Mutating a nanobody against a Brachyspira protein

The target is a reverse transcriptase domain-containing protein from Brachyspira, or possibly one domain of it: MPDPLEDEGIEREVEKILLLGNDDENSLNMLDNLRRAILDLNLDLSIKYTDSKGTMSYYGVMTLPALIVNDELISYGEVLDREKIVNILKEKL

The starting binder is a nanobody, numbered sequentially along its chain rather than by an antibody scheme: QVQLVESGGSLVQPGGSLRLSCAASGRTYSLNGMGWFRQAPGKEREFVAAINLFLGTTNYADSAKGRFTLSRDNTKNTVYLQMNSLKPDDTAVYYCAATNYLRDLSSEERYEYWGQGTQVTVSS

Modelled complex:
Amino acid sequence: MPDPLEDEGIEREVEKILLLGNDDENSLNMLDNLRRAILDLNLDLSIKYTDSKGTMSYYGVMTLPALIVNDELISYGEVLDREKIVNILKEKL
Amino acid sequence: QVQLVESGGSLVQPGGSLRLSCAASGRTYSLNGMGWFRQAPGKEREFVAAINLFLGTTNYADSAKGRFTLSRDNTKNTVYLQMNSLKPDDTAVYYCAATNYLRDLSSEERYEYWGQGTQVTVSS
């Protein structure tokens, strides 16, 4: 009888929503659009928001803001509007 | 990357009032909620009150309703807990905490950032 095991490895927790951004107007506008989209969809999620160089390097991002959903880079270097983010979250989540 | 500093904890008599402050610094623009928890000796830490920084709504534990009021300054970087009609049962270390969640802010596991705590003692 096979022994049911948990995952063998310890995986680092993958954020459902990660926004790379700083305190520039474009980054903050993207953050507000993301907040509105999450509320529009009644999603119960946290937003990880950082401009850490290590995190940017890990995802290969050179230009802020950048949206990552379920560890997938969705966009970078542009401010997505609320409706576009809603459609992205519907598709990826 | 976010630091929280509580202040205002003190010894007060039963029936007295006290105002706690929590100042947030660092990358505060990412915060979606701030709240207060407390831990009395020998008890588990419990929720007291929280404010949704994006929506402006507040939520209170039953033990705080009608006696405690949570408010914030215009910058949204500082929150205040006004505590009135204090009782000995309110004696605890009060912790400020902050979260990136937009909903259900009474759950302490949602809070990523915590202050060091401030002691409130209600005794005659």
């Amino acid at each position: 009888m096979p022994d049911p095991l948990e995952d063998e490895g310890i995986e680092r927790e993958v954020e459902k929503i990660l926004l790379l951004g700083n305190d520039d107007e474009n980054s903050l506008n993207m953050l507000d659009n993301l907040r509105r989209a999450i509320l529009d969809l009644n999603l119960d999620l946290s937003i990880k928001y950082t401009d850490s160089k290590g995190t940017m390097s890990y995802y290969g991002v050179m230009t802020l803001p950048a949206l990552i959903v379920n560890d997938e880079l969705i966009s970078y270097g542009e401010v997505l509007d609320r409706e576009k983010i809603v459609n992205i979250l519907k598709e990826k989540l | 990357q976010v630091q929280l500093v509580e202040s205002g904890g003190s010894l007060v008599q039963p029936g007295g009032s006290l105002r706690l402050s929590c100042a947030a610094s660092g990358r505060t623009y990412s915060l979606n909620g701030m709240g207060w928890f407390r831990q009395a000796p020998g008890k588990e830490r419990e929720f007291v009150a929280a404010i949704n920084l994006f929506l402006g709504t507040t939520n209170y534990a039953d033990s705080a309703k009608g006696r405690f009021t949570l408010s914030r300054d215009n910058t949204k970087n500082t929150v205040y807990l006004q505590m009135n009609s204090l009782k000995p049962d309110d004696t605890a270390v009060y912790y400020c905490a902050a979260t990136n969640y937009l909903r259900d802010l009474s759950s302490e596991e949602r809070y990523e950032y915590w202050g060091q705590g401030t002691q409130v003692t209600v005794s005659s």

All structures and changes in binding described here are computational predictions, not experimental observations.

Round 1 makes the mutation Arg103→Gly in the binder's CDR3. The arginine hydrogen-bonds to the target's Asn42, including its backbone. Computed binding stays about the same. Glycine only grazes the target's Asp44, but new backbone hydrogen bonds appear on either side of it, from binder Leu102 to target Leu45 and from binder Asp104 to target Asp44. These may make up for the lost bonds, or the arginine may have contributed little. The starting design remains the parent, the best design so far and the one on which the next mutation is made.

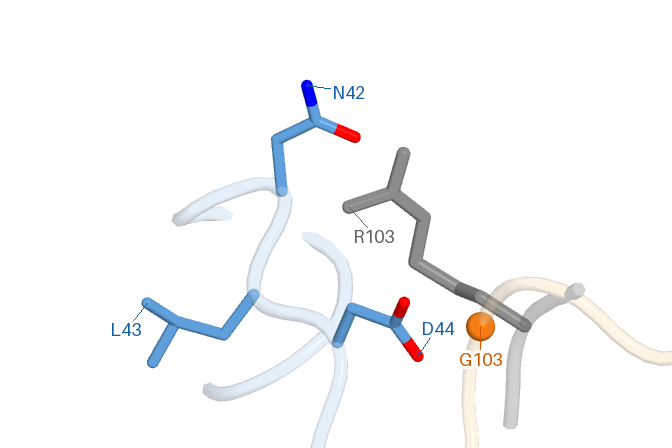
Arg103→Gly beside target Asn42, Leu43 and Asp44, with the old side chain in gray, the new one in orange and the target's residues in blue. Here and below, any dashes link polar atoms that lie close in one sampled model; the discussion ignores those that don't recur across predictions.

Round 2 tests Asp104→Phe, also in CDR3, where the binder's aspartate lies close to another negative charge, the target's Asp44. The mutant ranks level with the parent and is set aside. Phenylalanine removes the like-charge pairing and rests against Asp44, but a nonpolar ring is a poor partner for a carboxylate, which may be why nothing is gained.

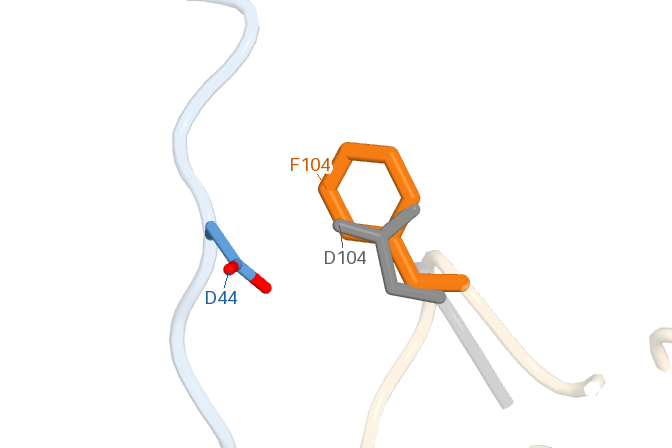
Asp104→Phe, shown with the target's Asp44.

Round 3 replaces the same aspartate, still facing the target's Asp44, through Asp104→Arg. This design is predicted to bind better and becomes the parent. The arginine forms a salt bridge with Asp44, turning a repulsion into an attraction. Since phenylalanine also removed the negative charge without benefit, the gain probably comes from supplying a complementary one.

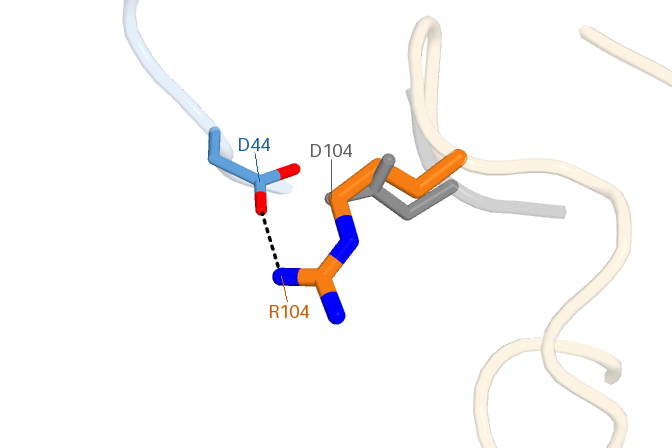
Asp104→Arg, shown with the target's Asp44.

Round 4 moves to CDR1 with Arg27→Gln. The binder's arginine makes a salt bridge with target Asp51 and a hydrogen bond to the backbone of target Gly21. There is no appreciable change in computed binding, and the parent keeps its arginine. Glutamine hydrogen-bonds to Asp51 but gives up Gly21, while elsewhere binder Phe54 loses contact with target Asp32, and binder Arg103 with target Asn42. A neutral polar partner seems to be enough for Asp51.

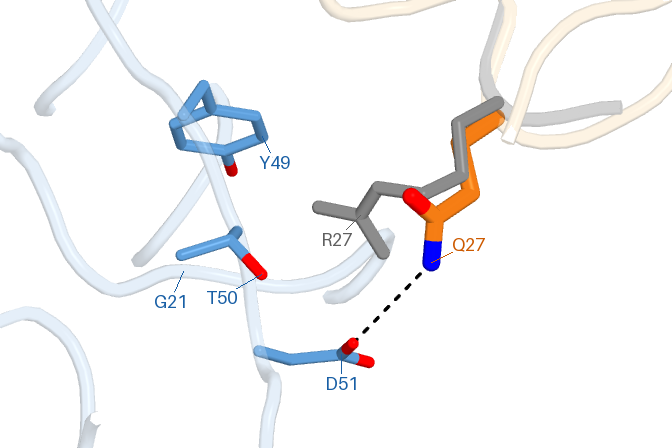
Arg27→Gln near target Gly21, Tyr49, Thr50 and Asp51.

In round 5 the mutation is Tyr101→His, at a CDR3 tyrosine that lies against the target's Leu45 and Ser46. Computed binding goes down, so the tyrosine stays. Histidine touches the same residues, but the neighboring binder residue, Asn100, loses its backbone-to-backbone hydrogen bond with target Ile47. The larger tyrosine ring may help hold this stretch of the loop where the two main chains can pair.

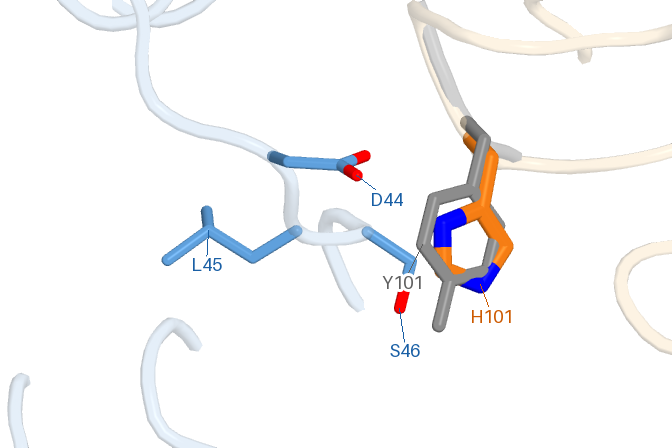
Tyr101→His alongside target Asp44, Leu45 and Ser46.

Round 6 introduces Asn32→Glu in CDR1. The binder's asparagine hydrogen-bonds to Arg35, on a helix of the target. The two designs rank about equally, and the parent is retained. Glutamate lies against Arg35 and forms a salt bridge with it, while binder Leu31 loses its backbone hydrogen bond to that same arginine. One polar interaction appears to have been traded for another, and a new charge near an interface must also pay for the water it sheds.

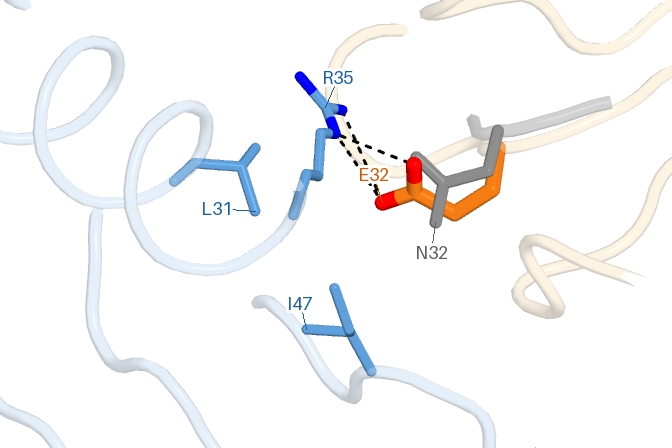
Asn32→Glu with the target's Leu31, Arg35 and Ile47.

Round 7 tries Leu102→Phe. This CDR3 leucine nestles against Arg35, Ile38 and Leu39 of the target helix. The mutant is predicted to bind far worse and is dropped. Phenylalanine reaches the same residues, but the backbone bond between binder Asn100 and target Ile47 disappears. Both side chains are hydrophobic, so the likely problem is shape: a broad, rigid ring in a space suited to leucine could push the loop away from the target.

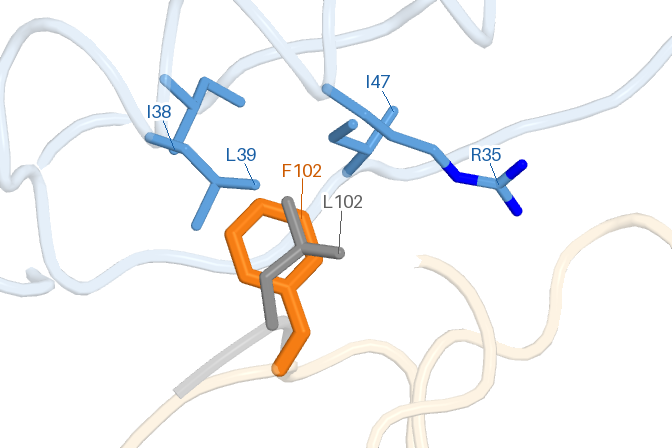
Leu102→Phe among target Arg35, Ile38, Leu39 and Ile47.

Round 8 makes Tyr29→Phe in CDR1. The binder's tyrosine contacts target Asn22, Asp23, Leu28 and Tyr49, and a backbone hydrogen bond links it to target Arg35. Computed binding holds steady, and the mutation is not carried forward. Phenylalanine preserves all these interactions. The two side chains differ only by a hydroxyl group, which therefore seems to add little here.

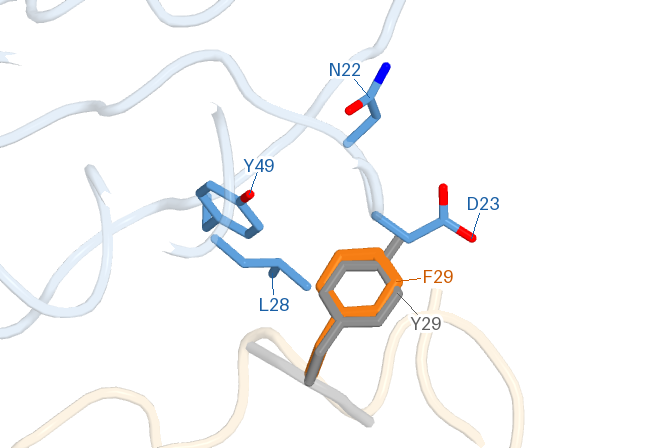
Tyr29→Phe with target Asn22, Asp23, Leu28 and Tyr49.

Round 9 exchanges one positive residue for another with Arg110→Lys, in CDR3. The binder's arginine forms a salt bridge with target Asp44. The lysine design ranks higher and takes over as the parent. The salt bridge persists, and binder Tyr101 now touches Asp44 as well. Lysine's smaller charged group may leave more room around an aspartate that binder Arg104 also engages, although so small a change in contacts does not settle the cause.

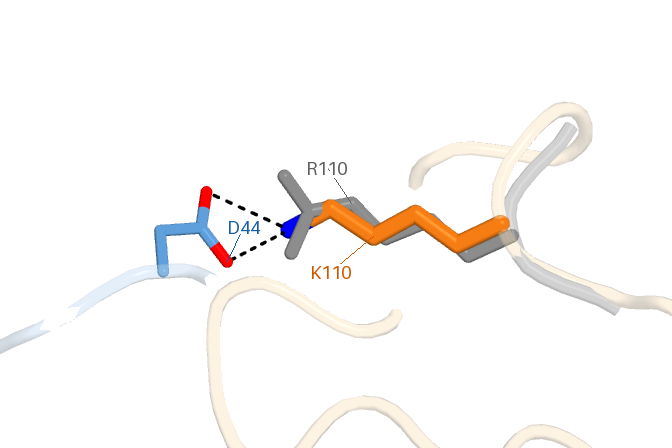
Arg110→Lys, shown with the target's Asp44.

Round 10 returns to CDR1 for Tyr29→Arg, replacing the ring that sits against target Asn22, Asp23, Leu28 and Tyr49. Predicted binding weakens, and the parent is unchanged. Arginine forms a salt bridge with Asp23 and keeps the contacts with Leu28 and Tyr49 and the backbone bond to Arg35. It loses Asn22, however, and binder Leu31 loses its own backbone bond to Arg35. Given that phenylalanine was tolerated, this site probably prefers a flat aromatic surface to a flexible charged chain, even one that finds an opposite charge.

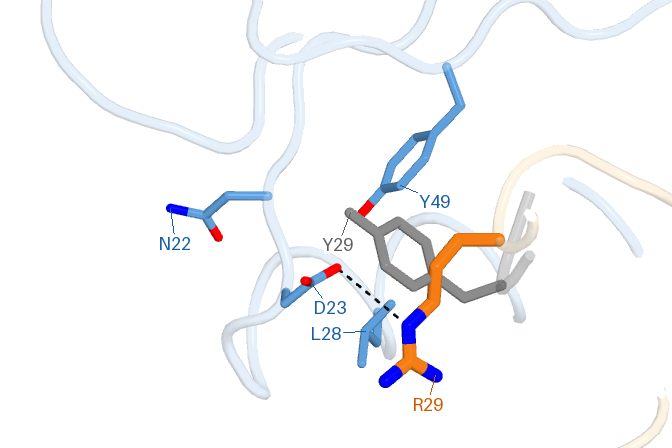
Tyr29→Arg with target Asn22, Asp23, Leu28 and Tyr49.

Round 11 examines Arg103→Leu. In the current parent, this CDR3 arginine simply leans on the target's Asn42. Computed binding goes up, and the leucine is carried forward. It spreads its contacts over target Leu39, Asn42, Leu43 and Asp44, where the helix gives way to a loop. A compact hydrophobic side chain plausibly suits this partly nonpolar surface better than a charge with no acidic partner. Glycine brought no gain in an earlier parent, which suggests that removing the arginine is not enough by itself.

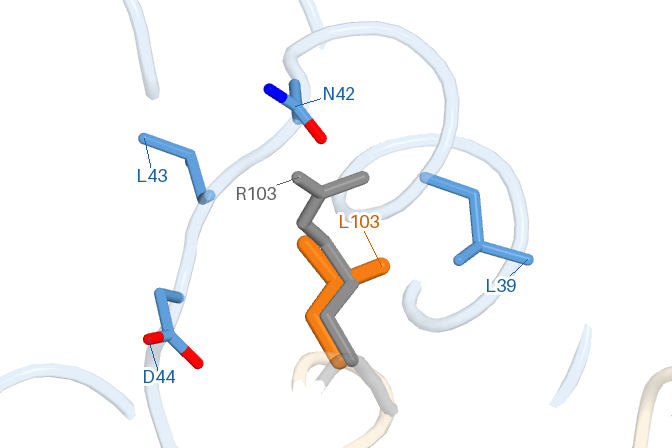
Arg103→Leu against target Leu39, Asn42, Leu43 and Asp44.

Round 12 makes Thr99→Ser, at a CDR3 position with no consistent contact with the target. The ranking is essentially unmoved, and the threonine is kept. Serine makes no consistent contact either. Removing a methyl group away from the target surface apparently leaves the interface undisturbed.

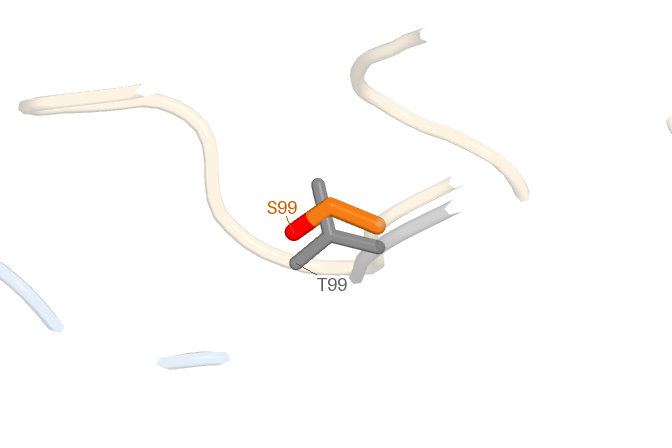
Thr99→Ser, with no target residue close enough to be drawn.

The mutation in round 13 is Ser30→Lys, at a CDR1 serine that touches the target's Tyr49. The design ranks lower than the parent and is discarded. Lysine still touches Tyr49, and binder Arg104 gains some packing against target Asp44, so the contacts do not explain the decline. One possibility is that a long, positive side chain is unwelcome so near the target's Arg35.

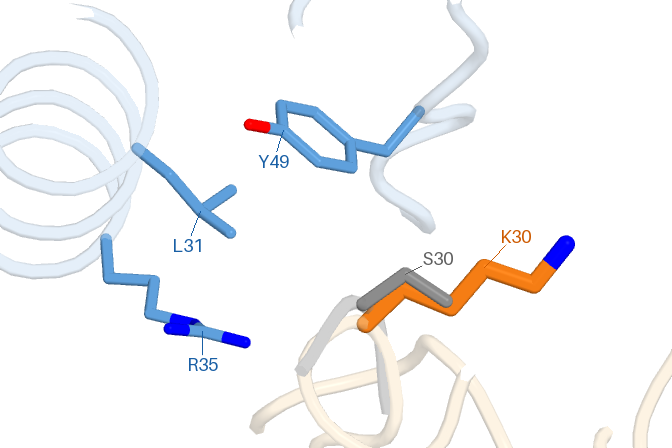
Ser30→Lys near the target's Leu31, Arg35 and Tyr49.

Round 14 tests Asn100→Glu, at the CDR3 residue whose backbone hydrogen-bonds to that of Ile47 in the target. The mutant is predicted to bind worse, so asparagine remains. Glutamate preserves the backbone bond and adds a salt bridge with target Lys48, while binder Leu31 loses its backbone bond to target Arg35. That loss was tolerated in round 6 and is unlikely to be the whole cause. The salt bridge may fail to repay the cost of desolvating a carboxylate, or the longer side chain may fit the binder's loops less well.

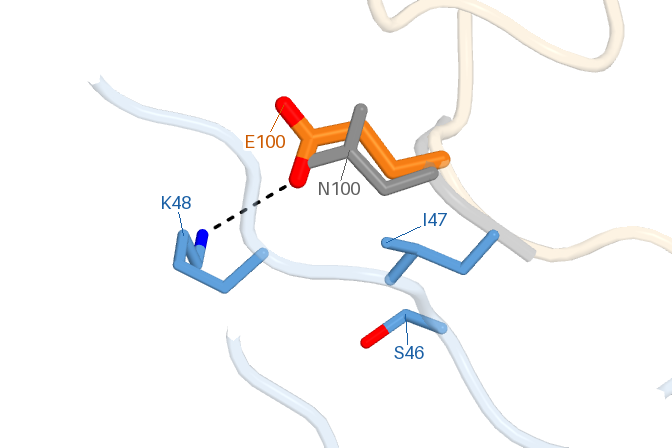
Asn100→Glu beside target Ser46, Ile47 and Lys48.

Round 15 shortens a CDR1 side chain with Leu31→Ala. The binder's leucine interacts with target Arg35 through a backbone hydrogen bond. Computed binding is much as before, and the parent stands. Alanine retains only a glancing contact with Arg35. Neither the leucine side chain nor that hydrogen bond appears to be essential.

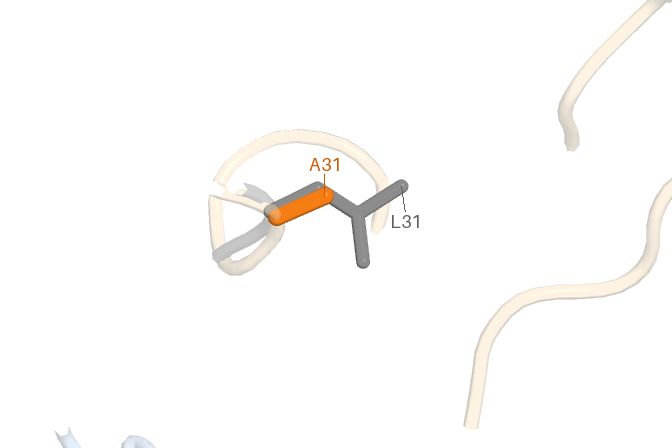
Leu31→Ala in the binder, with no target residue near enough to be drawn.

Round 16 makes Tyr101→Met in CDR3, where the tyrosine now lies along target Asp44, Leu45 and Ser46. Computed binding falls sharply, and the mutation is rejected. Methionine touches the same residues, and binder Arg104 gains packing against Asp44, but the losses reach across the interface. Binder Asn100 loses its backbone bond to target Ile47, binder Leu31 its bond to target Arg35, and binder Tyr29 its contact with target Asn22. Together with the histidine result, this suggests that a large aromatic ring helps seat the binder, a job that a smaller ring does poorly and a flexible chain more poorly still.

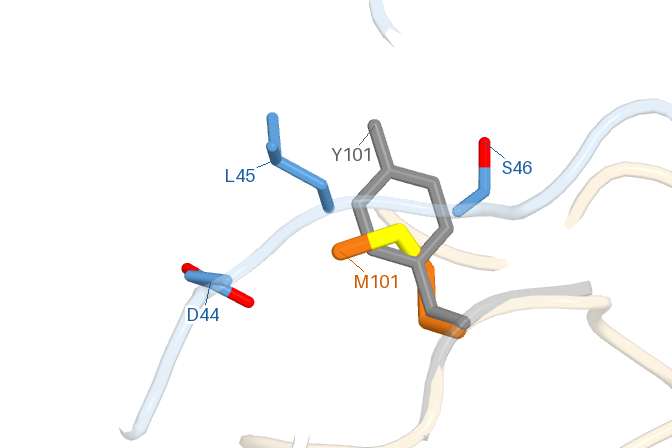
Tyr101→Met alongside target Asp44, Leu45 and Ser46.

Round 17 tries Leu103→Val, shortening the CDR3 side chain that spans target Leu39, Asn42, Leu43 and Asp44. The mutant ranks about even with the parent, which keeps its leucine. Valine touches only Asp44, while binder Arg104 adds packing against that residue. Leucine's wider reach therefore cannot be the full explanation for round 11. A modest, branched hydrophobic side chain may be what matters, perhaps partly through its effect on the shape of the loop.

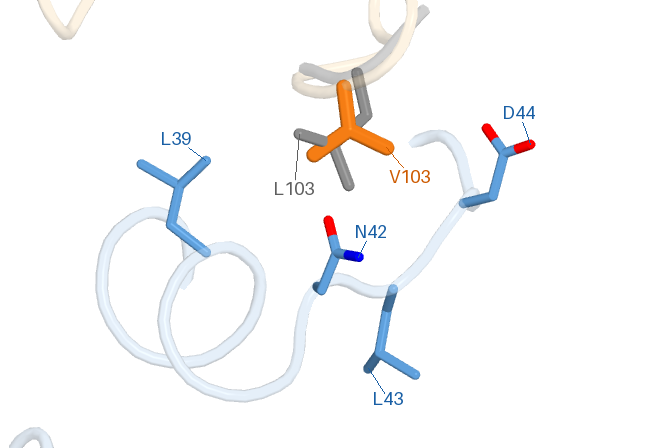
Leu103→Val with target Leu39, Asn42, Leu43 and Asp44.

The best design overall is the parent established in round 11, which carries Arg103→Leu/Asp104→Arg/Arg110→Lys, all in CDR3. It is predicted to bind far better than the starting nanobody, and its interface is modelled with confidence.

Its sequence is: QVQLVESGGSLVQPGGSLRLSCAASGRTYSLNGMGWFRQAPGKEREFVAAINLFLGTTNYADSAKGRFTLSRDNTKNTVYLQMNSLKPDDTAVYYCAATNYLLRLSSEEKYEYWGQGTQVTVSS

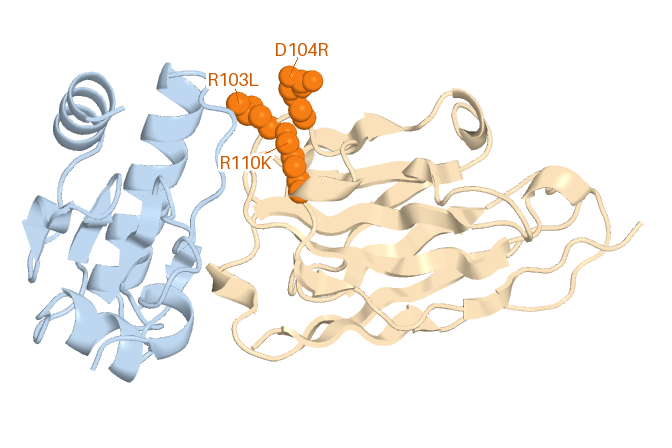
The whole final complex, with the target in pale blue, the binder in pale orange and the side chains that differ from the start as orange spheres.

Against this target, the predictions favor a CDR3 that fits closely between the helix bearing Arg35, Ile38 and Leu39 and the loop running from Asn42 to Ile47. The binder positions most sensitive to change are 101, which does best with tyrosine, and 102, where leucine is strongly preferred to phenylalanine. Every replacement tried at these positions breaks the backbone pairing of binder Asn100 with target Ile47, so that pairing looks worth protecting. Position 103 favors a branched hydrophobic residue, either leucine or valine. The target's Asp44 is best met with positive charge, from arginine at binder position 104 and from lysine in preference to arginine at 110.

In CDR1, the predictions favor an aromatic ring at position 29, tyrosine or phenylalanine, against target Leu28 and Tyr49, and a small serine over lysine at position 30. Binder positions 27, 31, 32 and 99 tolerate the substitutions tried. In CDR2, Phe54 and Leu55 also lie against the target helix, but neither is mutated, so their preferences are unknown. The changes to avoid are a bulky ring at 102, a smaller ring or flexible chain at 101, and the long charged residues tried at 29, 30 and 100. A new salt bridge alone is no guarantee of better computed binding: it helps where it replaces a like-charge pairing at target Asp44, but not where it displaces a neutral residue that already seems to fit.